User: The target is a bacterial endonuclease: MNKKFIQLAKDRNLLYRGGFLPYNPTLLEHARNLRKHATPEERKLWKFLKSLPIRVLRQRPIDHYIVDFYIPAQNTVIEIDGGQHFSEVGKQMDSTRTKTLELYDLKVLRYTNLEIISEFDAVCKLLYSEFALDR
The starting binder is a nanobody: QVQLVESGGGLVQPGGRLRLSCAASGFGFRLLNYQWYRQSPGTERELVAAILGLGGRTDYGDSVKGRFTISRDNAKTTVYLEMNSLKPEDTATYYCSASRNTREYWGRGTQVTVSS

Predicted complex (target, then binder):
Amino acid sequence: MNKKFIQLAKDRNLLYRGGFLPYNPTLLEHARNLRKHATPEERKLWKFLKSLPIRVLRQRPIDHYIVDFYIPAQNTVIEIDGGQHFSEVGKQMDSTRTKTLELYDLKVLRYTNLEIISEFDAVCKLLYSEFALDR
Amino acid sequence: QVQLVESGGGLVQPGGRLRLSCAASGFGFRLLNYQWYRQSPGTERELVAAILGLGGRTDYGDSVKGRFTISRDNAKTTVYLEMNSLKPEDTATYYCSASRNTREYWGRGTQVTVSS
């Protein structure tokens, strides 16, 4: 049991059980609904991700959020969103959501719907590189 | 593998012009963010210009605004830095970089020297 995560769970009113990151259990029903009603882009990326020799979970509650894809062995979350900030190179994320997920030692990878639609082969190759897969 | 090769550096007089090129090979040219950085001996590396993602939005360091232009050619998979009105303080090694999420790629640099 990670002592930092025990304290985070207490401070943020979350359920923490061995083998799982702290989460709000009231999100479980909503997460099931999101899996049933996946967007076309989510389905496209899911088909690729489930072909990999890694465990990937869809629509996973972590903290008070539901993340699109979670890869436990890589401490990685993948999010599909509508855009990227251009105000400064290197400062690009929704700071509250990303900072919260980083409390759990997660790296957050982001791609837009347009990138999934129009640059999918490159997205897959970048994910291979992020996961250090040798194929 | 993404690889970056800079060229176009050299010696130029103050007020002169140069165009740097960064030839990219590998994958994801349109999906990566590209940057030019520069570094003089004894200083920290500074961002000169950036061209971002599919949208191609650009950004510039304050000291080069209005004088430098970053662009790219998707067909040639090459990023350019057009440098006008060059000053002695622009003397540095210029580096091309590409990035996306946690992936970061760097060229070996090209020297620009602005001197009489």
Where do they meet?

Advisor: The site combines a target strand, Lys107 to Tyr111, with a helical surface running from Leu114 to Glu130. Numbering is sequential along each chain and follows no antibody scheme. All structures and effects here are computed predictions, and none has been confirmed by experiment.

User: What does the binder swap Phe27Leu do?

Advisor: The modelled interaction gets much weaker. In CDR1, Phe27 rests against the target's Lys125 and Leu126, whereas the mutant cannot be placed reliably. Leucine is also hydrophobic, but probably lacks the ring's reach and broad face. We keep the starting design.

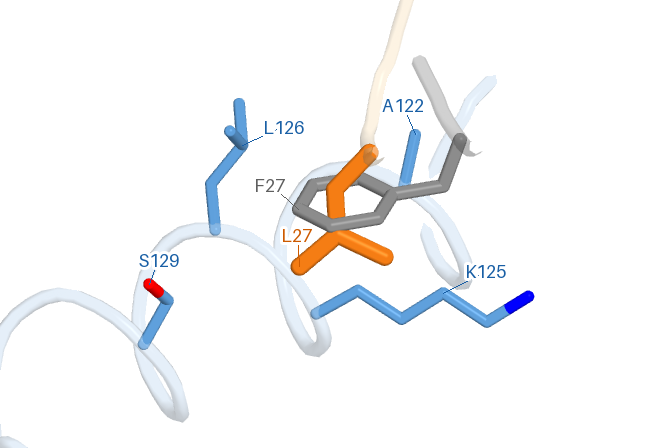
Phe27Leu near target Lys125 and Leu126, with the old side chain gray, the new one orange and target residues blue. Only one of the repeated predictions is pictured each time, with dashes for its possible hydrogen bonds; the discussion ignores those that don't recur across predictions.

User: And Arg100Leu, in CDR3?

Advisor: The predicted effect is strongly negative. Arg100 forms a salt bridge with the target's Glu115, hydrogen-bonds to its Arg110 backbone and lies against its Tyr111 and Leu126. Leucine can supply neither polar interaction, which may be why no dependable binding mode emerges. The swap is dropped.

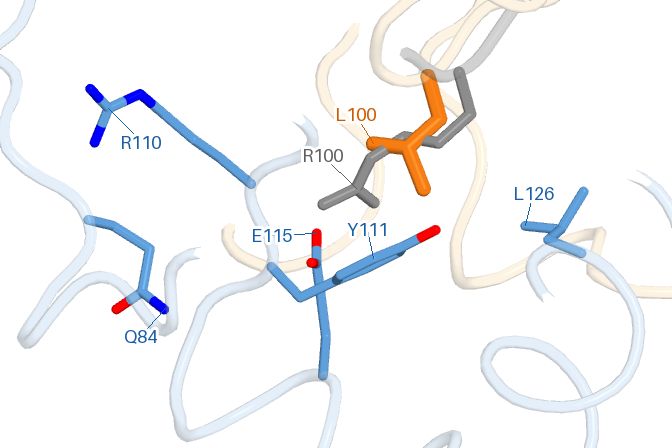
Arg100Leu beside target Arg110, Tyr111, Glu115 and Leu126.

User: How does Gln35Ser fare?

Advisor: It is inferior by the score, so Gln35 stays. Neither side chain at this CDR1 position touches the target consistently, leaving the contacts unable to explain the loss.

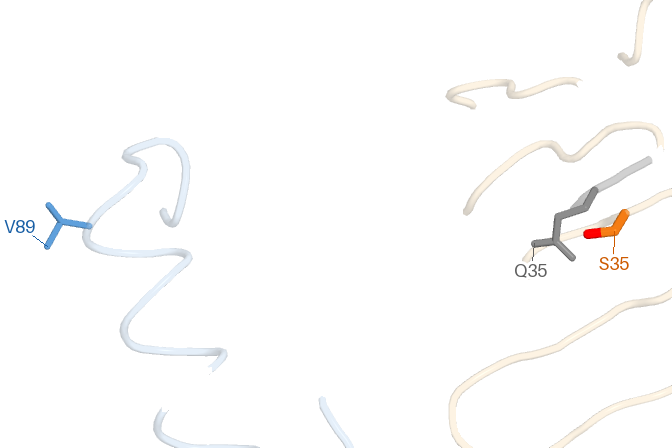
Gln35Ser with target Val89.

User: What about Leu32Ile?

Advisor: This mutant is expected to be a far weaker binder and is set aside. Leu32, in CDR1, leans on the target's Leu126; with isoleucine, the binder's placement becomes uncertain. The two are isomers, so branching closer to the backbone may spoil the fit or the loop's shape.

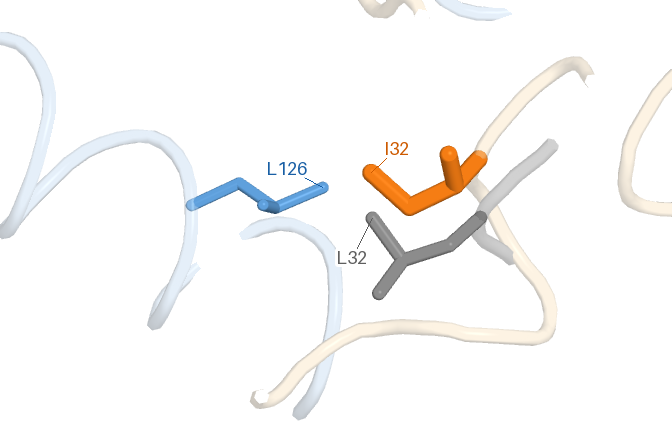
Leu32Ile next to target Leu126.

User: What happens with Arg103Ser?

Advisor: It is predicted to be deleterious. In CDR3, Arg103 lies against the target's Ser129 and Glu130, forming a salt bridge with the latter. Short, uncharged serine only grazes that area, and the binder's Leu54 also loses touch with target Glu115 and Glu119. Length and charge both seem useful, and Arg103 remains.

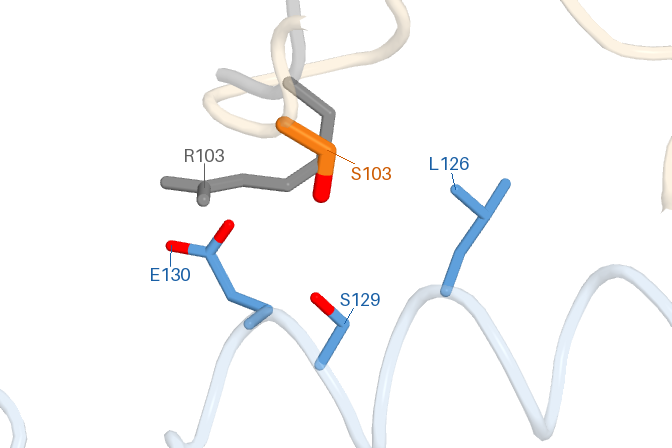
Arg103Ser near target Leu126, Ser129 and Glu130.

User: How about Arg100Lys?

Advisor: The modelled interaction gets stronger, making this the best design so far. Lysine keeps the salt bridge to target Glu115 and the contacts with Tyr111 and Leu126, but gives up the hydrogen bond to the Arg110 backbone. Elsewhere, binder Phe27 reaches target Ala122 and binder Leu31 reaches target Glu119, while CDR3 loses some contacts with target Tyr111 and Glu130. Perhaps the slimmer cation lets CDR1 settle closer.

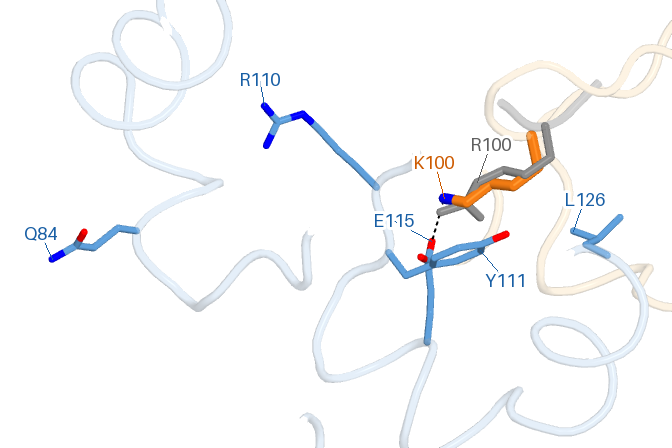
Arg100Lys beside target Arg110, Tyr111, Glu115 and Leu126.

User: From there, what does Lys100Met do?

Advisor: Its predicted effect is large and negative, so lysine stays. Methionine still lies against the target's Tyr111 and Leu126, but the salt bridge to Glu115 is gone. With leucine also faring poorly, positive charge looks like the key property here.

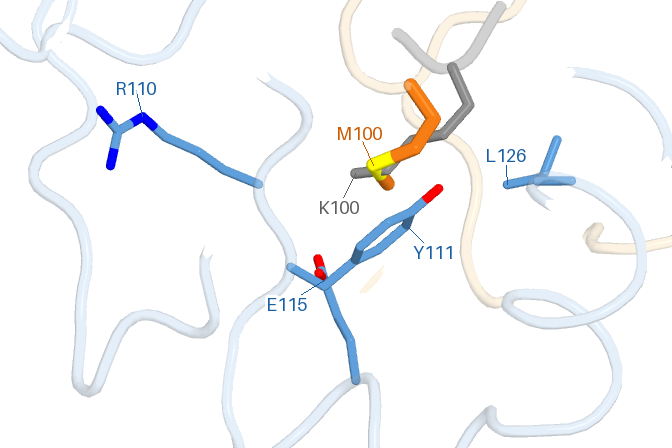
Lys100Met among target Tyr111, Glu115 and Leu126.

User: And Asn101Phe?

Advisor: By the score it is far inferior, and it is not kept. Asn101, in CDR3, sits on the target's strand at Leu109 and Arg110, hydrogen-bonding to the Arg110 backbone. The mutant has no trustworthy placement, plausibly because the ring is bulky and cannot make that bond.

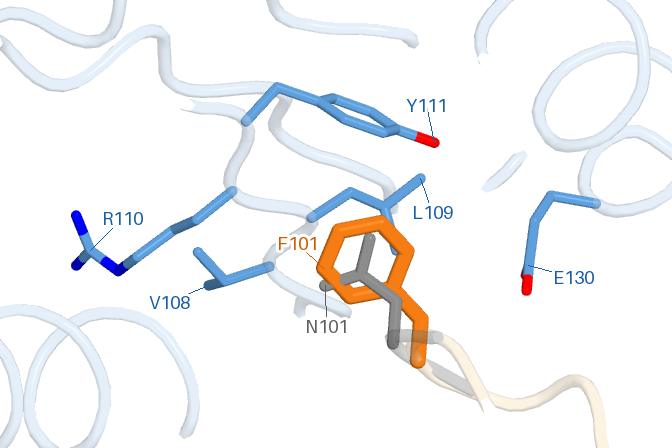
Asn101Phe by target Leu109, Arg110 and Tyr111.

User: What comes of Leu52Arg, in CDR2?

Advisor: It is predicted to be beneficial and joins Lys100 in the best design so far. Leu52 touches the target's Phe86 in the starting design, but has no lasting target contact in the Lys100 design, and neither does arginine. The only contact change is that binder Thr102 leaves target Lys107, which does not account for the gain.

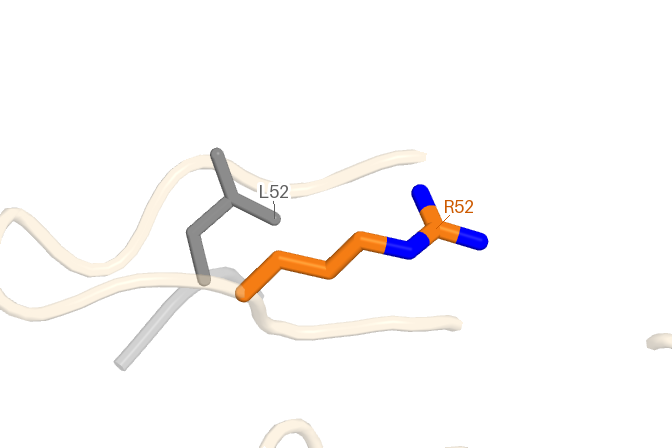
Leu52Arg, with no target residue close enough to be drawn.

User: What does Leu54Met do on that background?

Advisor: This mutant is expected to be a stronger binder, and it becomes the best design so far. Like leucine, methionine at this CDR2 position rests on the target's Leu114, Glu115 and Glu119. Over in CDR3, Asn101 regains a hydrogen bond to target Tyr111, while Thr102 recovers its contact with target Lys107 and its backbone hydrogen bond to target Glu130. The flexible side chain may let the whole binder seat better.

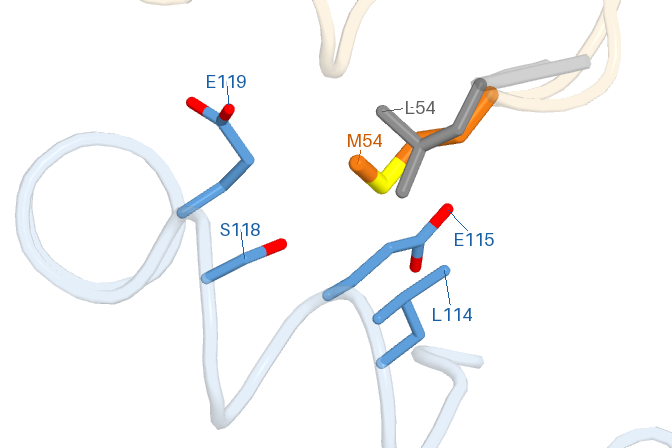
Leu54Met against target Leu114, Glu115 and Glu119.

User: And Met54His?

Advisor: The modelled interaction gets weaker. Of methionine's partners, histidine merely brushes the target's Leu114. The binder's Leu32, Thr102 and Arg103 also lose contacts, with target Leu126, Glu130 and Ser129 respectively. A rigid, polar ring seems to suit this patch less than leucine or methionine, so Met54 is retained.

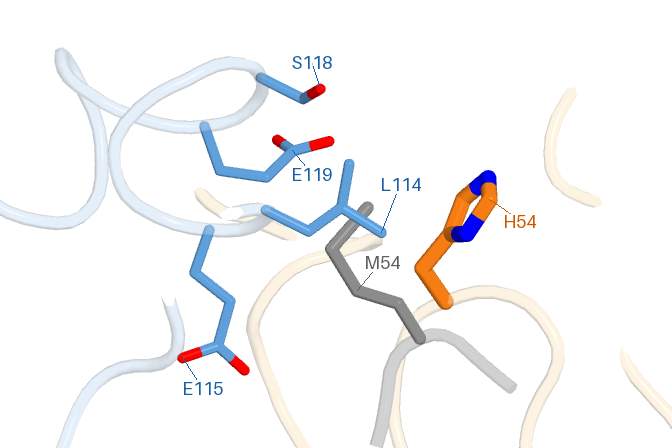
Met54His near target Leu114, Glu115 and Glu119.

User: How does Asn101Glu turn out?

Advisor: It is predicted to be strongly deleterious and is discarded. Glutamate touches the target's Leu109 and Arg110 but loses asparagine's hydrogen bonds to the Arg110 backbone and Tyr111. The binder's Thr102 and Arg103 also shed contacts with target Glu130. Glutamate is longer, cannot donate hydrogen bonds when charged and may be repelled by Glu130, any of which could contribute.

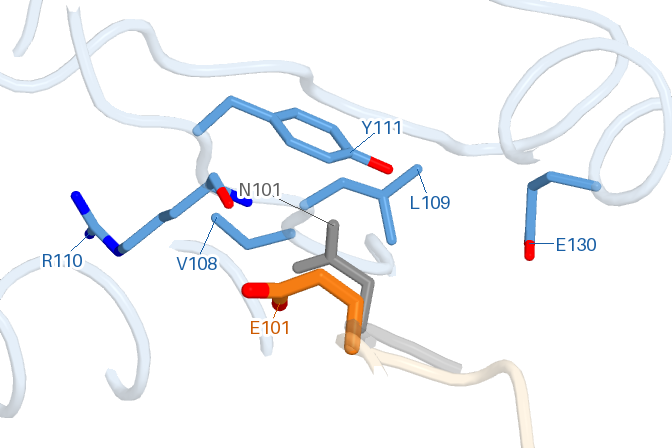
Asn101Glu near target Arg110, Tyr111 and Glu130.

User: What about Leu31Tyr, in CDR1?

Advisor: The predicted effect is sharply negative, so Leu31 stays. Leucine nestles among the target's Glu115, Glu119, Ala122, Val123 and Leu126, while the tyrosine mutant finds no convincing position on the target. The hollow may be too small for the ring.

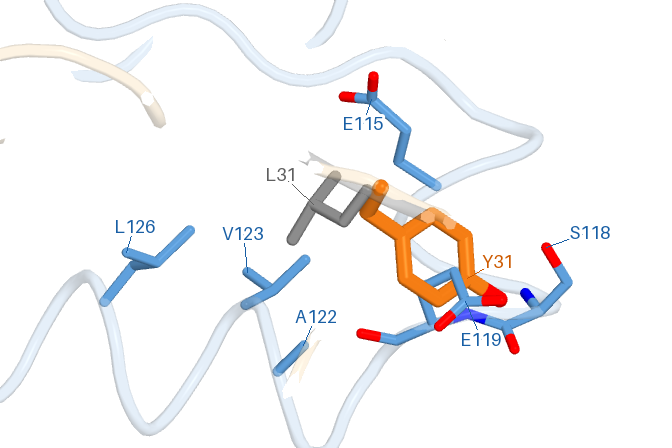
Leu31Tyr laid onto the earlier design's pose, among target Glu119, Ala122, Val123 and Leu126.

User: What happens with Asn101Ile?

Advisor: A much weaker binder is expected, and asparagine is kept. Isoleucine touches the target's Leu109 and Tyr111 without asparagine's hydrogen bonds, and binder Thr102 and Arg103 again lose contacts with target Glu130. Taken with phenylalanine and glutamate, this suggests that the small amide anchors CDR3 to the strand.

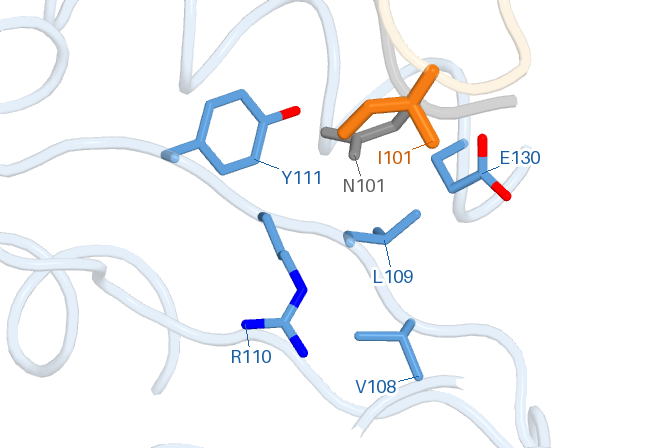
Asn101Ile by target Leu109, Arg110, Tyr111 and Glu130.

User: And Leu31Phe?

Advisor: The modelled interaction gets far weaker, and the swap is not adopted. Phenylalanine keeps leucine's partners and adds the target's Tyr111. However, binder Leu32 comes off target Leu126, and the hydrogen bonds from binder Asn101 to target Tyr111 and from the binder's Thr102 backbone to target Glu130 disappear. As with tyrosine, bulk is the likely problem: the ring may gain contact at its neighbours' expense.

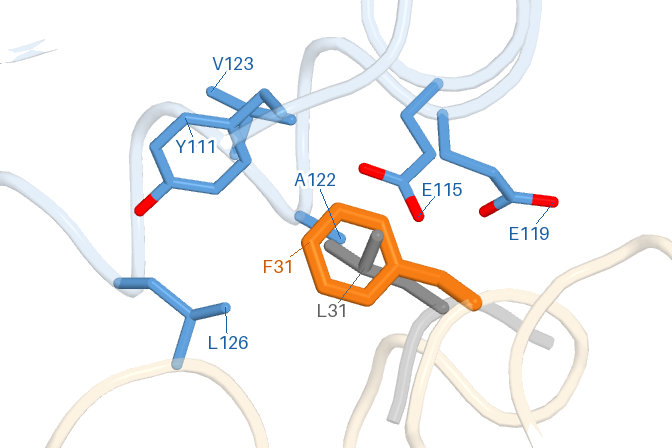
Leu31Phe among target Tyr111, Ala122, Val123 and Leu126.

User: Which design is best overall?

Advisor: It carries Leu52Arg + Leu54Met + Arg100Lys and is expected to be a much stronger binder than the starting design, with a confidently predicted interface.
Its sequence is: QVQLVESGGGLVQPGGRLRLSCAASGFGFRLLNYQWYRQSPGTERELVAAIRGMGGRTDYGDSVKGRFTISRDNAKTTVYLEMNSLKPEDTATYYCSASKNTREYWGRGTQVTVSS

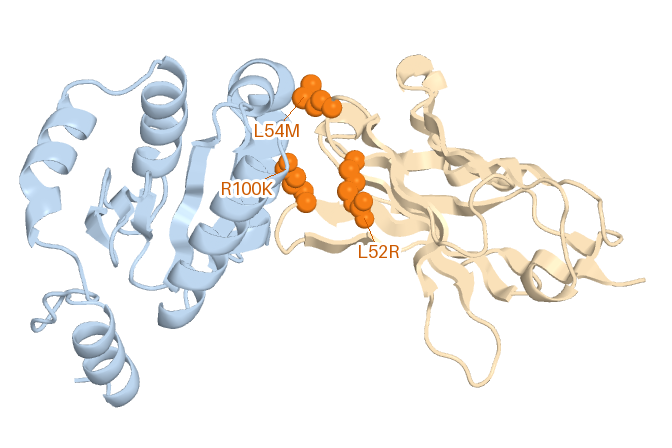
The final complex, with the target pale blue, the binder pale orange and side chains that differ from the start as orange spheres.

User: So what does this target want from a binder?

Advisor: The predictions favor closely fitted hydrophobic side chains over the target's Ala122, Val123 and Leu126, supplied by binder Phe27, Leu31 and Leu32. At binder position 54 they prefer flexible methionine, lying across target Leu114, Glu115 and Glu119.

Around that core, they favor positive charges facing the target's glutamates: binder Lys100 at Glu115 and Arg103 at Glu130. Binder Arg30 also pairs with Glu119, and Thr102 hydrogen-bonds to Glu130, though neither is varied here. The target's strand is best met by the small amide of binder Asn101. Arginine is favored at binder position 52 and glutamine at 35, for reasons the contacts do not reveal.

In the binder, the predictions argue against uncharged residues at 100, serine at 103, aromatic rings at 31, histidine at 54, and hydrophobic or acidic replacements at 101. Even the conservative-looking Phe27Leu and Leu32Ile carry large predicted costs, so shape appears to matter as much as hydrophobicity.